User: The target is the hydrogenase maturation nickel metallochaperone HypA from Ferrimicrobium.

Target sequence: MHEASLARAIIASVSEALDERHIDPRRVRRIHLAVGELAQVDVESLEFAFGFAVEESSLRTSSLVIASVPAVLTCTQCGSRNLYSAEFFFTCPLCQGACVVEAGKEFDVVGLDLDDAELDDDSGHFVRSACRAVEGVVT

Starting minibinder: PSYTERAFRRMARQLERALRHPNLKPRYRQIFQRQLARIRRVLAEGDFPKYEGHVPFVAGIVGRIIAEGLREAAQ

In silico complex, binder last:
Amino acid sequence: MHEASLARAIIASVSEALDERHIDPRRVRRIHLAVGELAQVDVESLEFAFGFAVEESSLRTSSLVIASVPAVLTCTQCGSRNLYSAEFFFTCPLCQGACVVEAGKEFDVVGLDLDDAELDDDSGHFVRSACRAVEGVVT
Amino acid sequence: PSYTERAFRRMARQLERALRHPNLKPRYRQIFQRQLARIRRVLAEGDFPKYEGHVPFVAGIVGRIIAEGLREAAQ
Repeated sequence: MHEASLARAIIASVSEALDERHIDPRRVRRIHLAVGELAQVDVESLEFAFGFAVEESSLRTSSLVIASVPAVLTCTQCGSRNLYSAEFFFTCPLCQGACVVEAGKEFDVVGLDLDDAELDDDSGHFVRSACRAVEGVVT
Repeated sequence: PSYTERAFRRMARQLERALRHPNLKPRYRQIFQRQLARIRRVLAEGDFPKYEGHVPFVAGIVGRIIAEGLREAAQ
């Protein structure tokens, strides 16, 4: 996966969601991204690419906050829910049955922290930051 | 030094030069300072193979933003 393309996709998705809600993108301080352990995303590479891509956007005052989502597997034979382990891969540690992924493939914007007030331009005194989360913005 | 190291050093020098422009608007000064800080962390870390794949992407952004900032300064 090309992390530069993922960084641009985050910016596009957040920008679209803000436009739909009539929210000024300059108010965004933090973008909360959930990335699954099995999502095949190099998080460090993504953060690096985002740091440059965001400077060309209206979101340039924001930073990316990434939370890892653990991989959870469910055995199709015995129903056991297990954390992913390199020892067992997709094989149930209890019964050796095949497992399917229940969680751990996420790549979702799960929230935005906003300032309470829109920043003014260079003509005046700028005031305040107080952050608000905007739930439910997803890719 | 590697191609990747030379590329990041060149980009740092470009940004340093742009930051000395007398009419650079505060918005672009902040943008260039953030980009320069990121590039300086790459140079300080010294793990250049890790960043090789990013060079064209980063160089494109740095070049476009410098050009934009200098155009705005020249109005």

Advisor: Every structure and every effect on binding described here comes from computation, not measurement.

User: What happens with H to L at position 54, F to M at position 57 and V to M at position 58 of the binder?

Advisor: This mutant is a poorer predicted binder, so the starting design stays. In the binder's third helix, H54 originally hydrogen-bonds to target S45, F57 lies against target A4, A49 and A53, and V58 meets target F48 and F52. The mutant cannot be placed reliably, leaving the cause unclear.

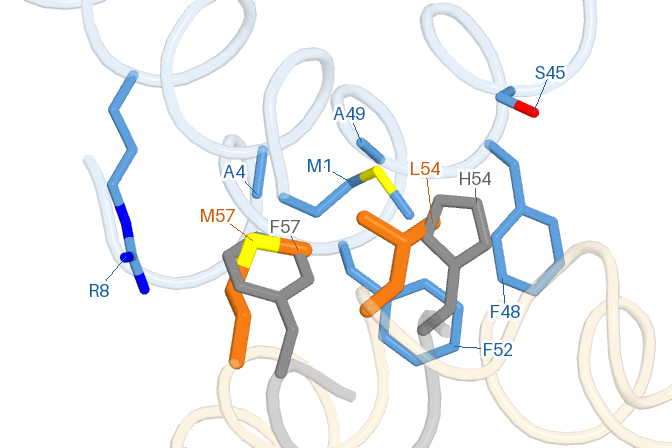
H to L at position 54 and F to M at position 57 near target A4, S45 and F48, with old side chains gray, new ones orange and target residues blue. These views use one predicted model apiece and draw its polar contacts as dashes; the discussion ignores those that don't recur across predictions.

User: And H to L at position 54 alone?

Advisor: It comes out far ahead in the prediction and becomes the best design so far. Leucine gives up the hydrogen bond and the contact with target F48, settling against target A4, S45 and A49, while binder F57 gains target R8. An aliphatic side chain probably suits this alanine-lined patch better than polar histidine.

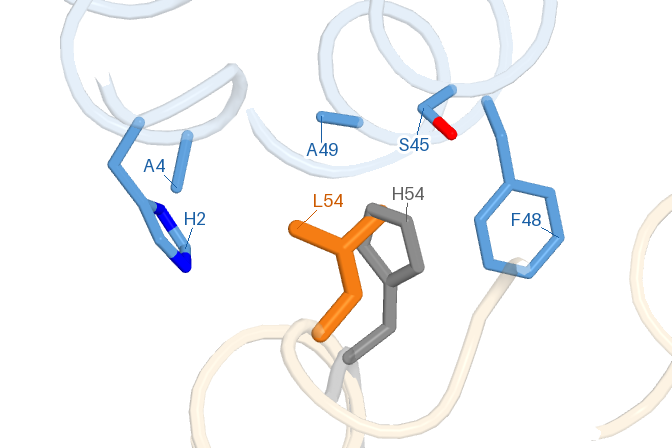
H to L at position 54, beside target A4, S45, F48 and A49.

User: What about F to V at position 8?

Advisor: The replacement is predicted to be strongly deleterious. From the binder's first helix, F8 reaches target F48, whereas valine makes no lasting contact. It is probably too short to bridge the gap.

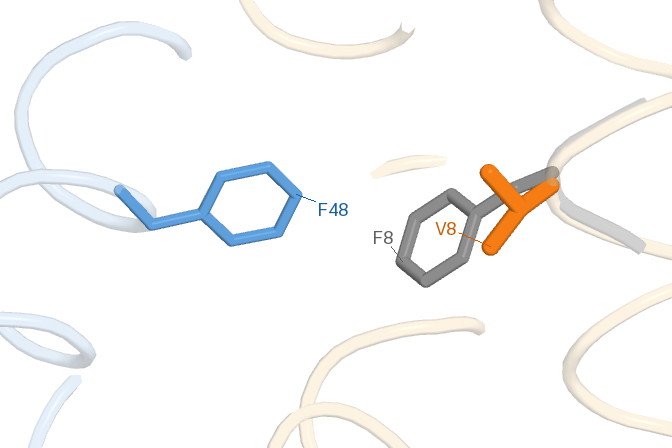
F to V at position 8, with target F48.

User: How about I to K at position 31, Y to W at position 51 and V to Q at position 58?

Advisor: The mutant falls far behind in the prediction, with no dependable bound structure. Beforehand, binder I31 touches target E55, while binder Y51 and V58 cover target F48. Polar glutamine may sit badly against that ring, but its effect is not isolated.

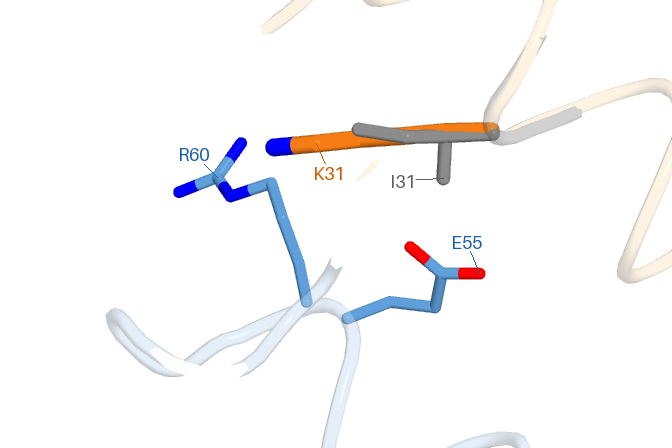
I to K at position 31, overlaid on the earlier pose near target E55 and R60.

User: What do I to L at position 39 and K to R at position 50 do?

Advisor: They give a better predicted binder, and both are carried forward. In the binder's second helix, L39 keeps the contact with target F52. Where lysine pairs only with target E44, arginine forms salt bridges to D42 and E44, and its backbone hydrogen-bonds to target S45. Binder I61 also gains target A53. Arginine's broad charged group may suit the acidic pair, though either replacement could contribute.

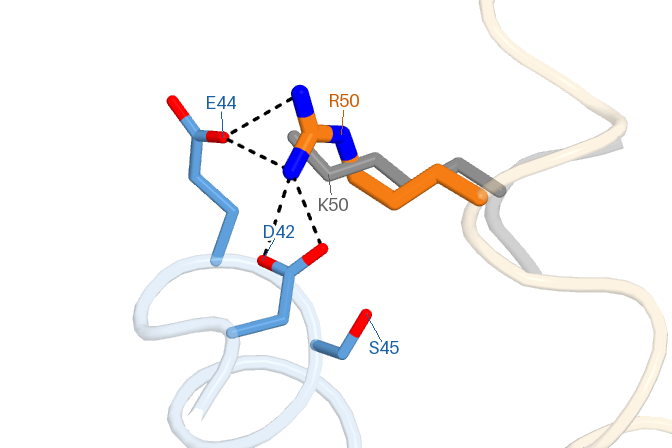
K to R at position 50, with target D42, E44 and S45.

User: And F to Y at position 8, R to D at position 50 and R to E at position 64?

Advisor: This is a much poorer predicted binder, and its placement is uncertain. Binder R50 pairs with target D42 and E44 beforehand, and binder R64 with target E56. Reversing both charges plausibly brings repulsion, although the added hydroxyl near target F48 may also matter.

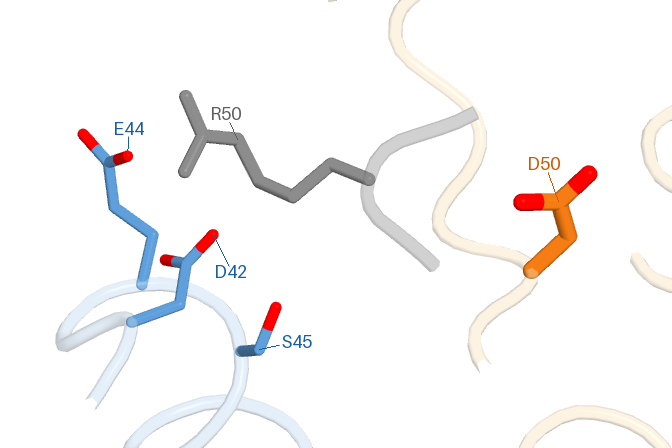
R to D at position 50, overlaid on the earlier pose near target D42, E44 and S45.

User: What about I to L at position 61?

Advisor: It comes out behind in the prediction. Both isomers touch target F52, A53 and E56, but binder I65 loses its contact with target E56. Isoleucine's branching may seat this stretch of the third helix better.

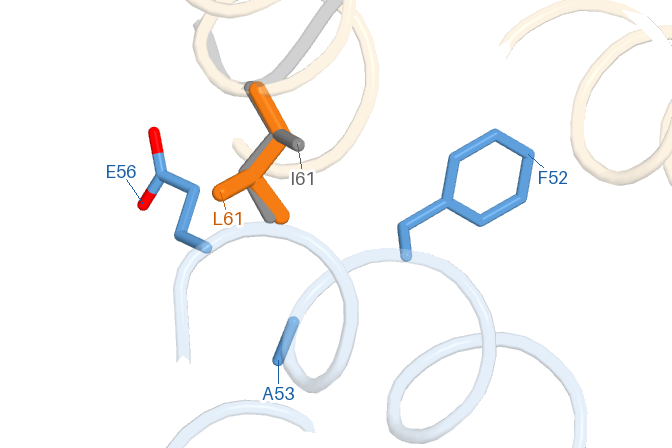
I to L at position 61, with target F52, A53 and E56.

User: How do L to F at position 39 and F to Y at position 57 fare?

Advisor: Together they are predicted to be highly deleterious. Binder F39 touches target F48 as well as F52, but binder Y57 keeps only target A4, losing R8, A49 and A53. Binder I61 and I65 lose contacts too. The hydroxyl may fit poorly among the alanines, or the bulkier F39 may shift the helices.

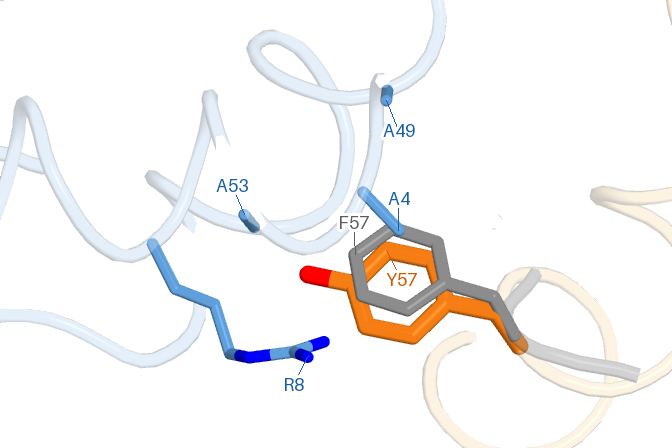
F to Y at position 57, with target A4, R8, A49 and A53.

User: And F to W at position 8 with R to H at position 50?

Advisor: The prediction puts this mutant far behind, without a trustworthy pose. Tryptophan may crowd target F48, and mostly uncharged histidine is unlikely to keep arginine's salt bridges. Their effects cannot be separated.

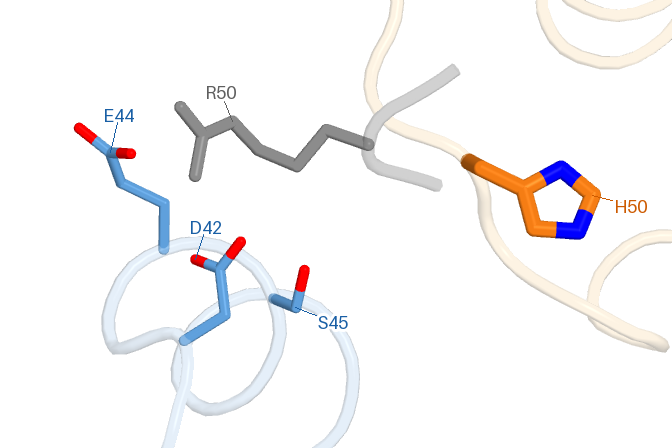
R to H at position 50, overlaid on the earlier pose near target D42, E44 and S45.

User: What does R to Y at position 27 do?

Advisor: It is predicted to be neutral and is not kept. In the binder's second helix, R27 sits near target R60, another positive charge. Tyrosine instead rests against R60 and hydrogen-bonds to it, so the contacts do not explain the lack of gain.

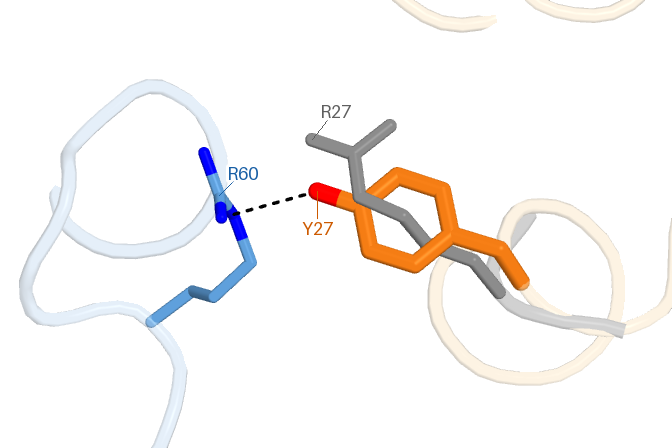
R to Y at position 27, with target R60.

User: How about Q to M at position 35 and R to G at position 50?

Advisor: The mutant comes out level in the prediction, so the best design so far stands. Methionine, like glutamine, touches target F52. Glycine loses the salt bridges but retains the backbone hydrogen bond to target S45, while binder I31 and I65 gain target R60 and E55, respectively. Either the bridges matter less than they appear to, or the other changes compensate.

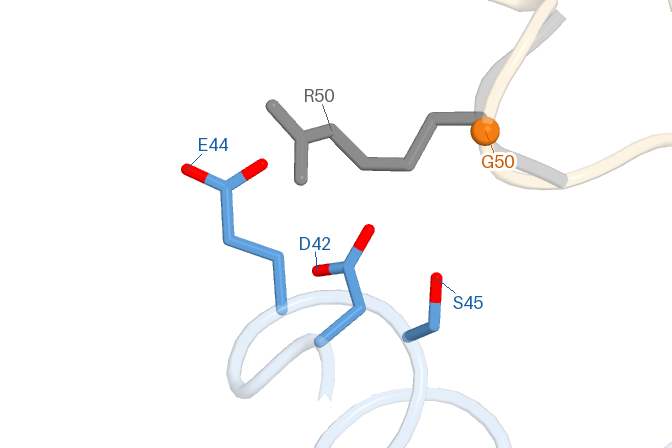
R to G at position 50, with target D42, E44 and S45.

User: And Y to H at position 51, L to F at position 54 and F to Y at position 57?

Advisor: These make a far poorer predicted binder with no well-defined placement. The original third-helix residues cover target F48 and the patch around A4 and A49, where extra bulk or polarity may fit badly. Both mutants carrying Y57 fare poorly, but neither isolates it.

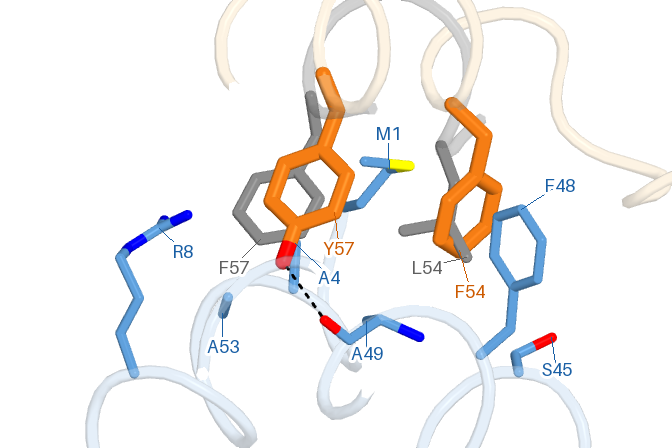
L to F at position 54 and F to Y at position 57, near target A4, F48, A49 and A53.

User: What about R to Y at position 27 with L to I at position 39?

Advisor: The pair is predicted to be neutral and is not adopted. Tyrosine leans on target R60 and isoleucine still meets target F52, although binder I61 loses target A53. Since Y27 alone is also neutral, position 39 seems to accept either isomer.

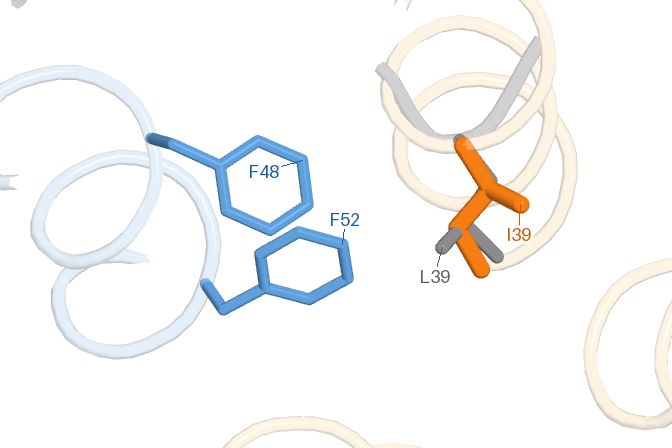
L to I at position 39, with target F48 and F52.

User: And R to W at position 27?

Advisor: It is neither a better nor a poorer predicted binder, so arginine stays. Tryptophan replaces the like-charge pairing with a ring against target R60. As with tyrosine, aromatic contact here appears to add little.

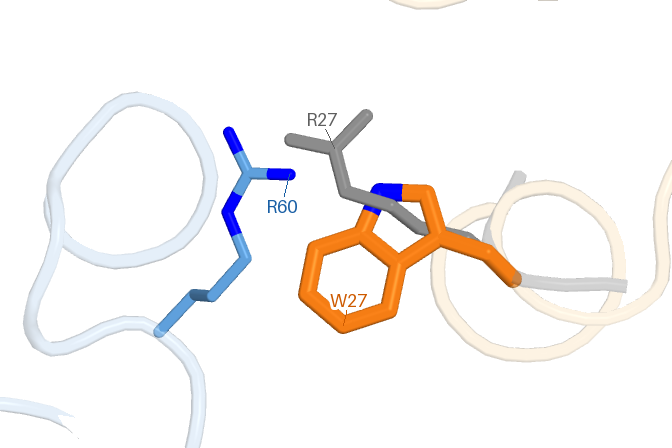
R to W at position 27, with target R60.

User: What happens with I to M at position 31, Y to N at position 51 and I to V at position 61?

Advisor: This mutant lands far behind in the prediction. Methionine keeps target E55, but asparagine trades target S45 and F48 for a hydrogen bond to E3, and valine loses target A53. Binder R50 also loses its salt bridge to target E44. New hydrogen bonds from binder Q35 to target G51 and E55 apparently cannot offset the lost packing.

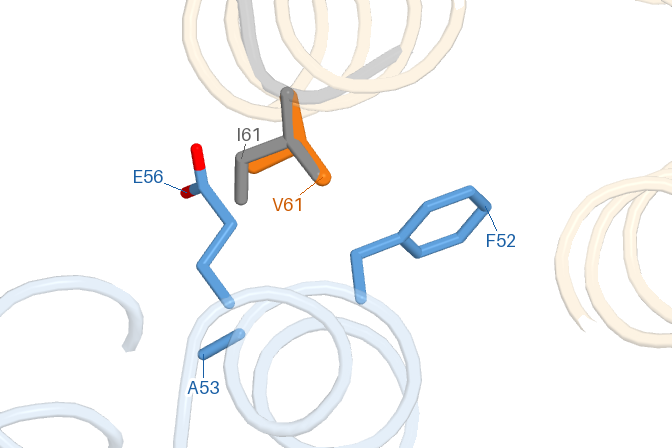
I to V at position 61, with target F52, A53 and E56.

User: How about I to A at position 31 and L to A at position 54?

Advisor: They are predicted to be neutral together, and neither is kept. Binder A31 only grazes target E55, and binder A54 meets target M1 and F48 instead of A4, S45 and A49. New contacts from binder R27 and Q35 to target E55 may compensate, or position 54 may simply tolerate a small nonpolar residue.

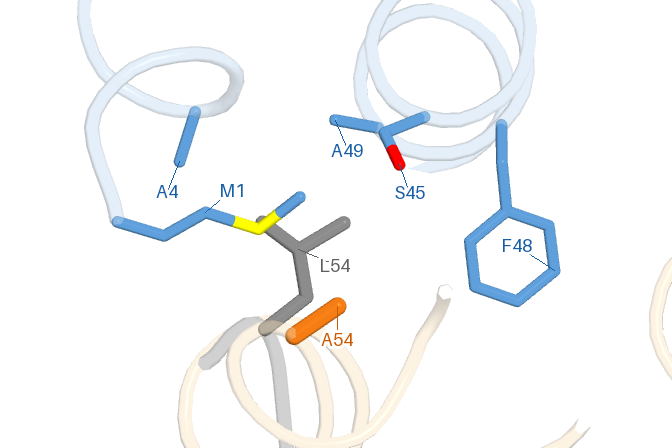
L to A at position 54, with target M1, A4, S45, F48 and A49.

User: What does F to L at position 32 do?

Advisor: It ties with the best design so far in the prediction and is left out. Neither side chain at this second-helix position consistently touches the target, which probably explains the tolerance, though binder I65 gains target E55.

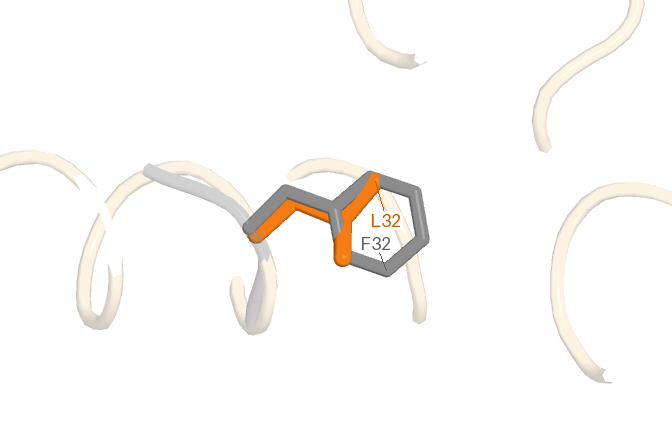
F to L at position 32, with no target residue near enough to draw.

User: And R to E at position 27, Q to M at position 35 and I to L at position 65?

Advisor: The combination is predicted to be beneficial and is carried forward. Glutamate turns the like-charge pairing with target R60 into a salt bridge, methionine stays against target F52, and leucine reaches target E55 as well as E56. Binder I31 also gains target R60. Matched charges and broader packing may both help, but no replacement earns the credit alone.

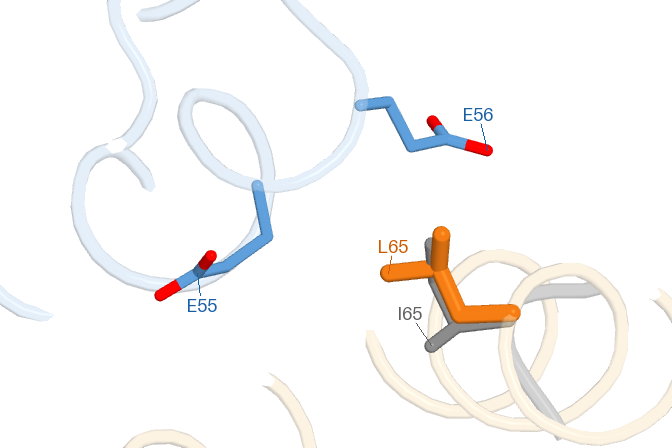
I to L at position 65, with target E55 and E56.

User: Which design is best overall?

Advisor: That mutant, a far better predicted binder than the start. Its new residues are E27, M35, L39, R50, L54 and L65.

Final sequence: PSYTERAFRRMARQLERALRHPNLKPEYRQIFQRMLARLRRVLAEGDFPRYEGLVPFVAGIVGRLIAEGLREAAQ

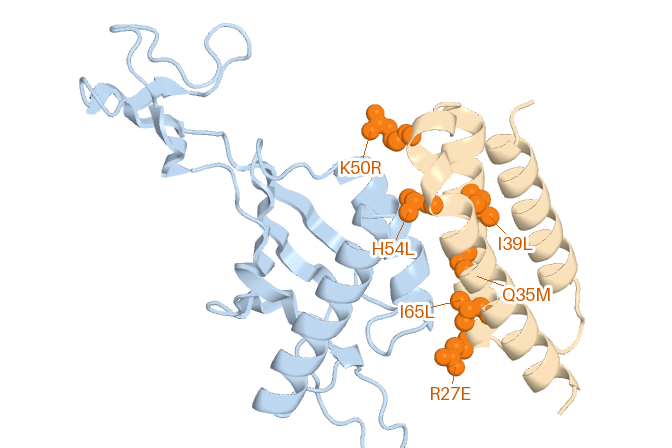
The final complex, with the target pale blue, the binder pale orange and side chains that differ from the start as orange spheres.

User: What does this target want from a binder?

Advisor: The predictions favor hydrophobic cover for two target rings: binder F8, V42, Y51 and V58 around target F48, and binder M35, L39, V58, I61 and V62 around target F52. Beside them, the target's alanine patch takes binder F57 and an aliphatic residue at position 54. Single replacements most clearly support phenylalanine at 8, leucine over histidine at 54 and isoleucine at 61.

Around this core, the best design matches charges: binder R50 with target D42 and E44, binder R34, R38 and R64 with target E55, E47 and E56, respectively, and binder E27 with target R60. Their individual value is less certain.

The predictions disfavor valine at 8 and leucine at 61, along with combinations that put polar groups into the hydrophobic core or acidic side chains opposite the target's acidic residues.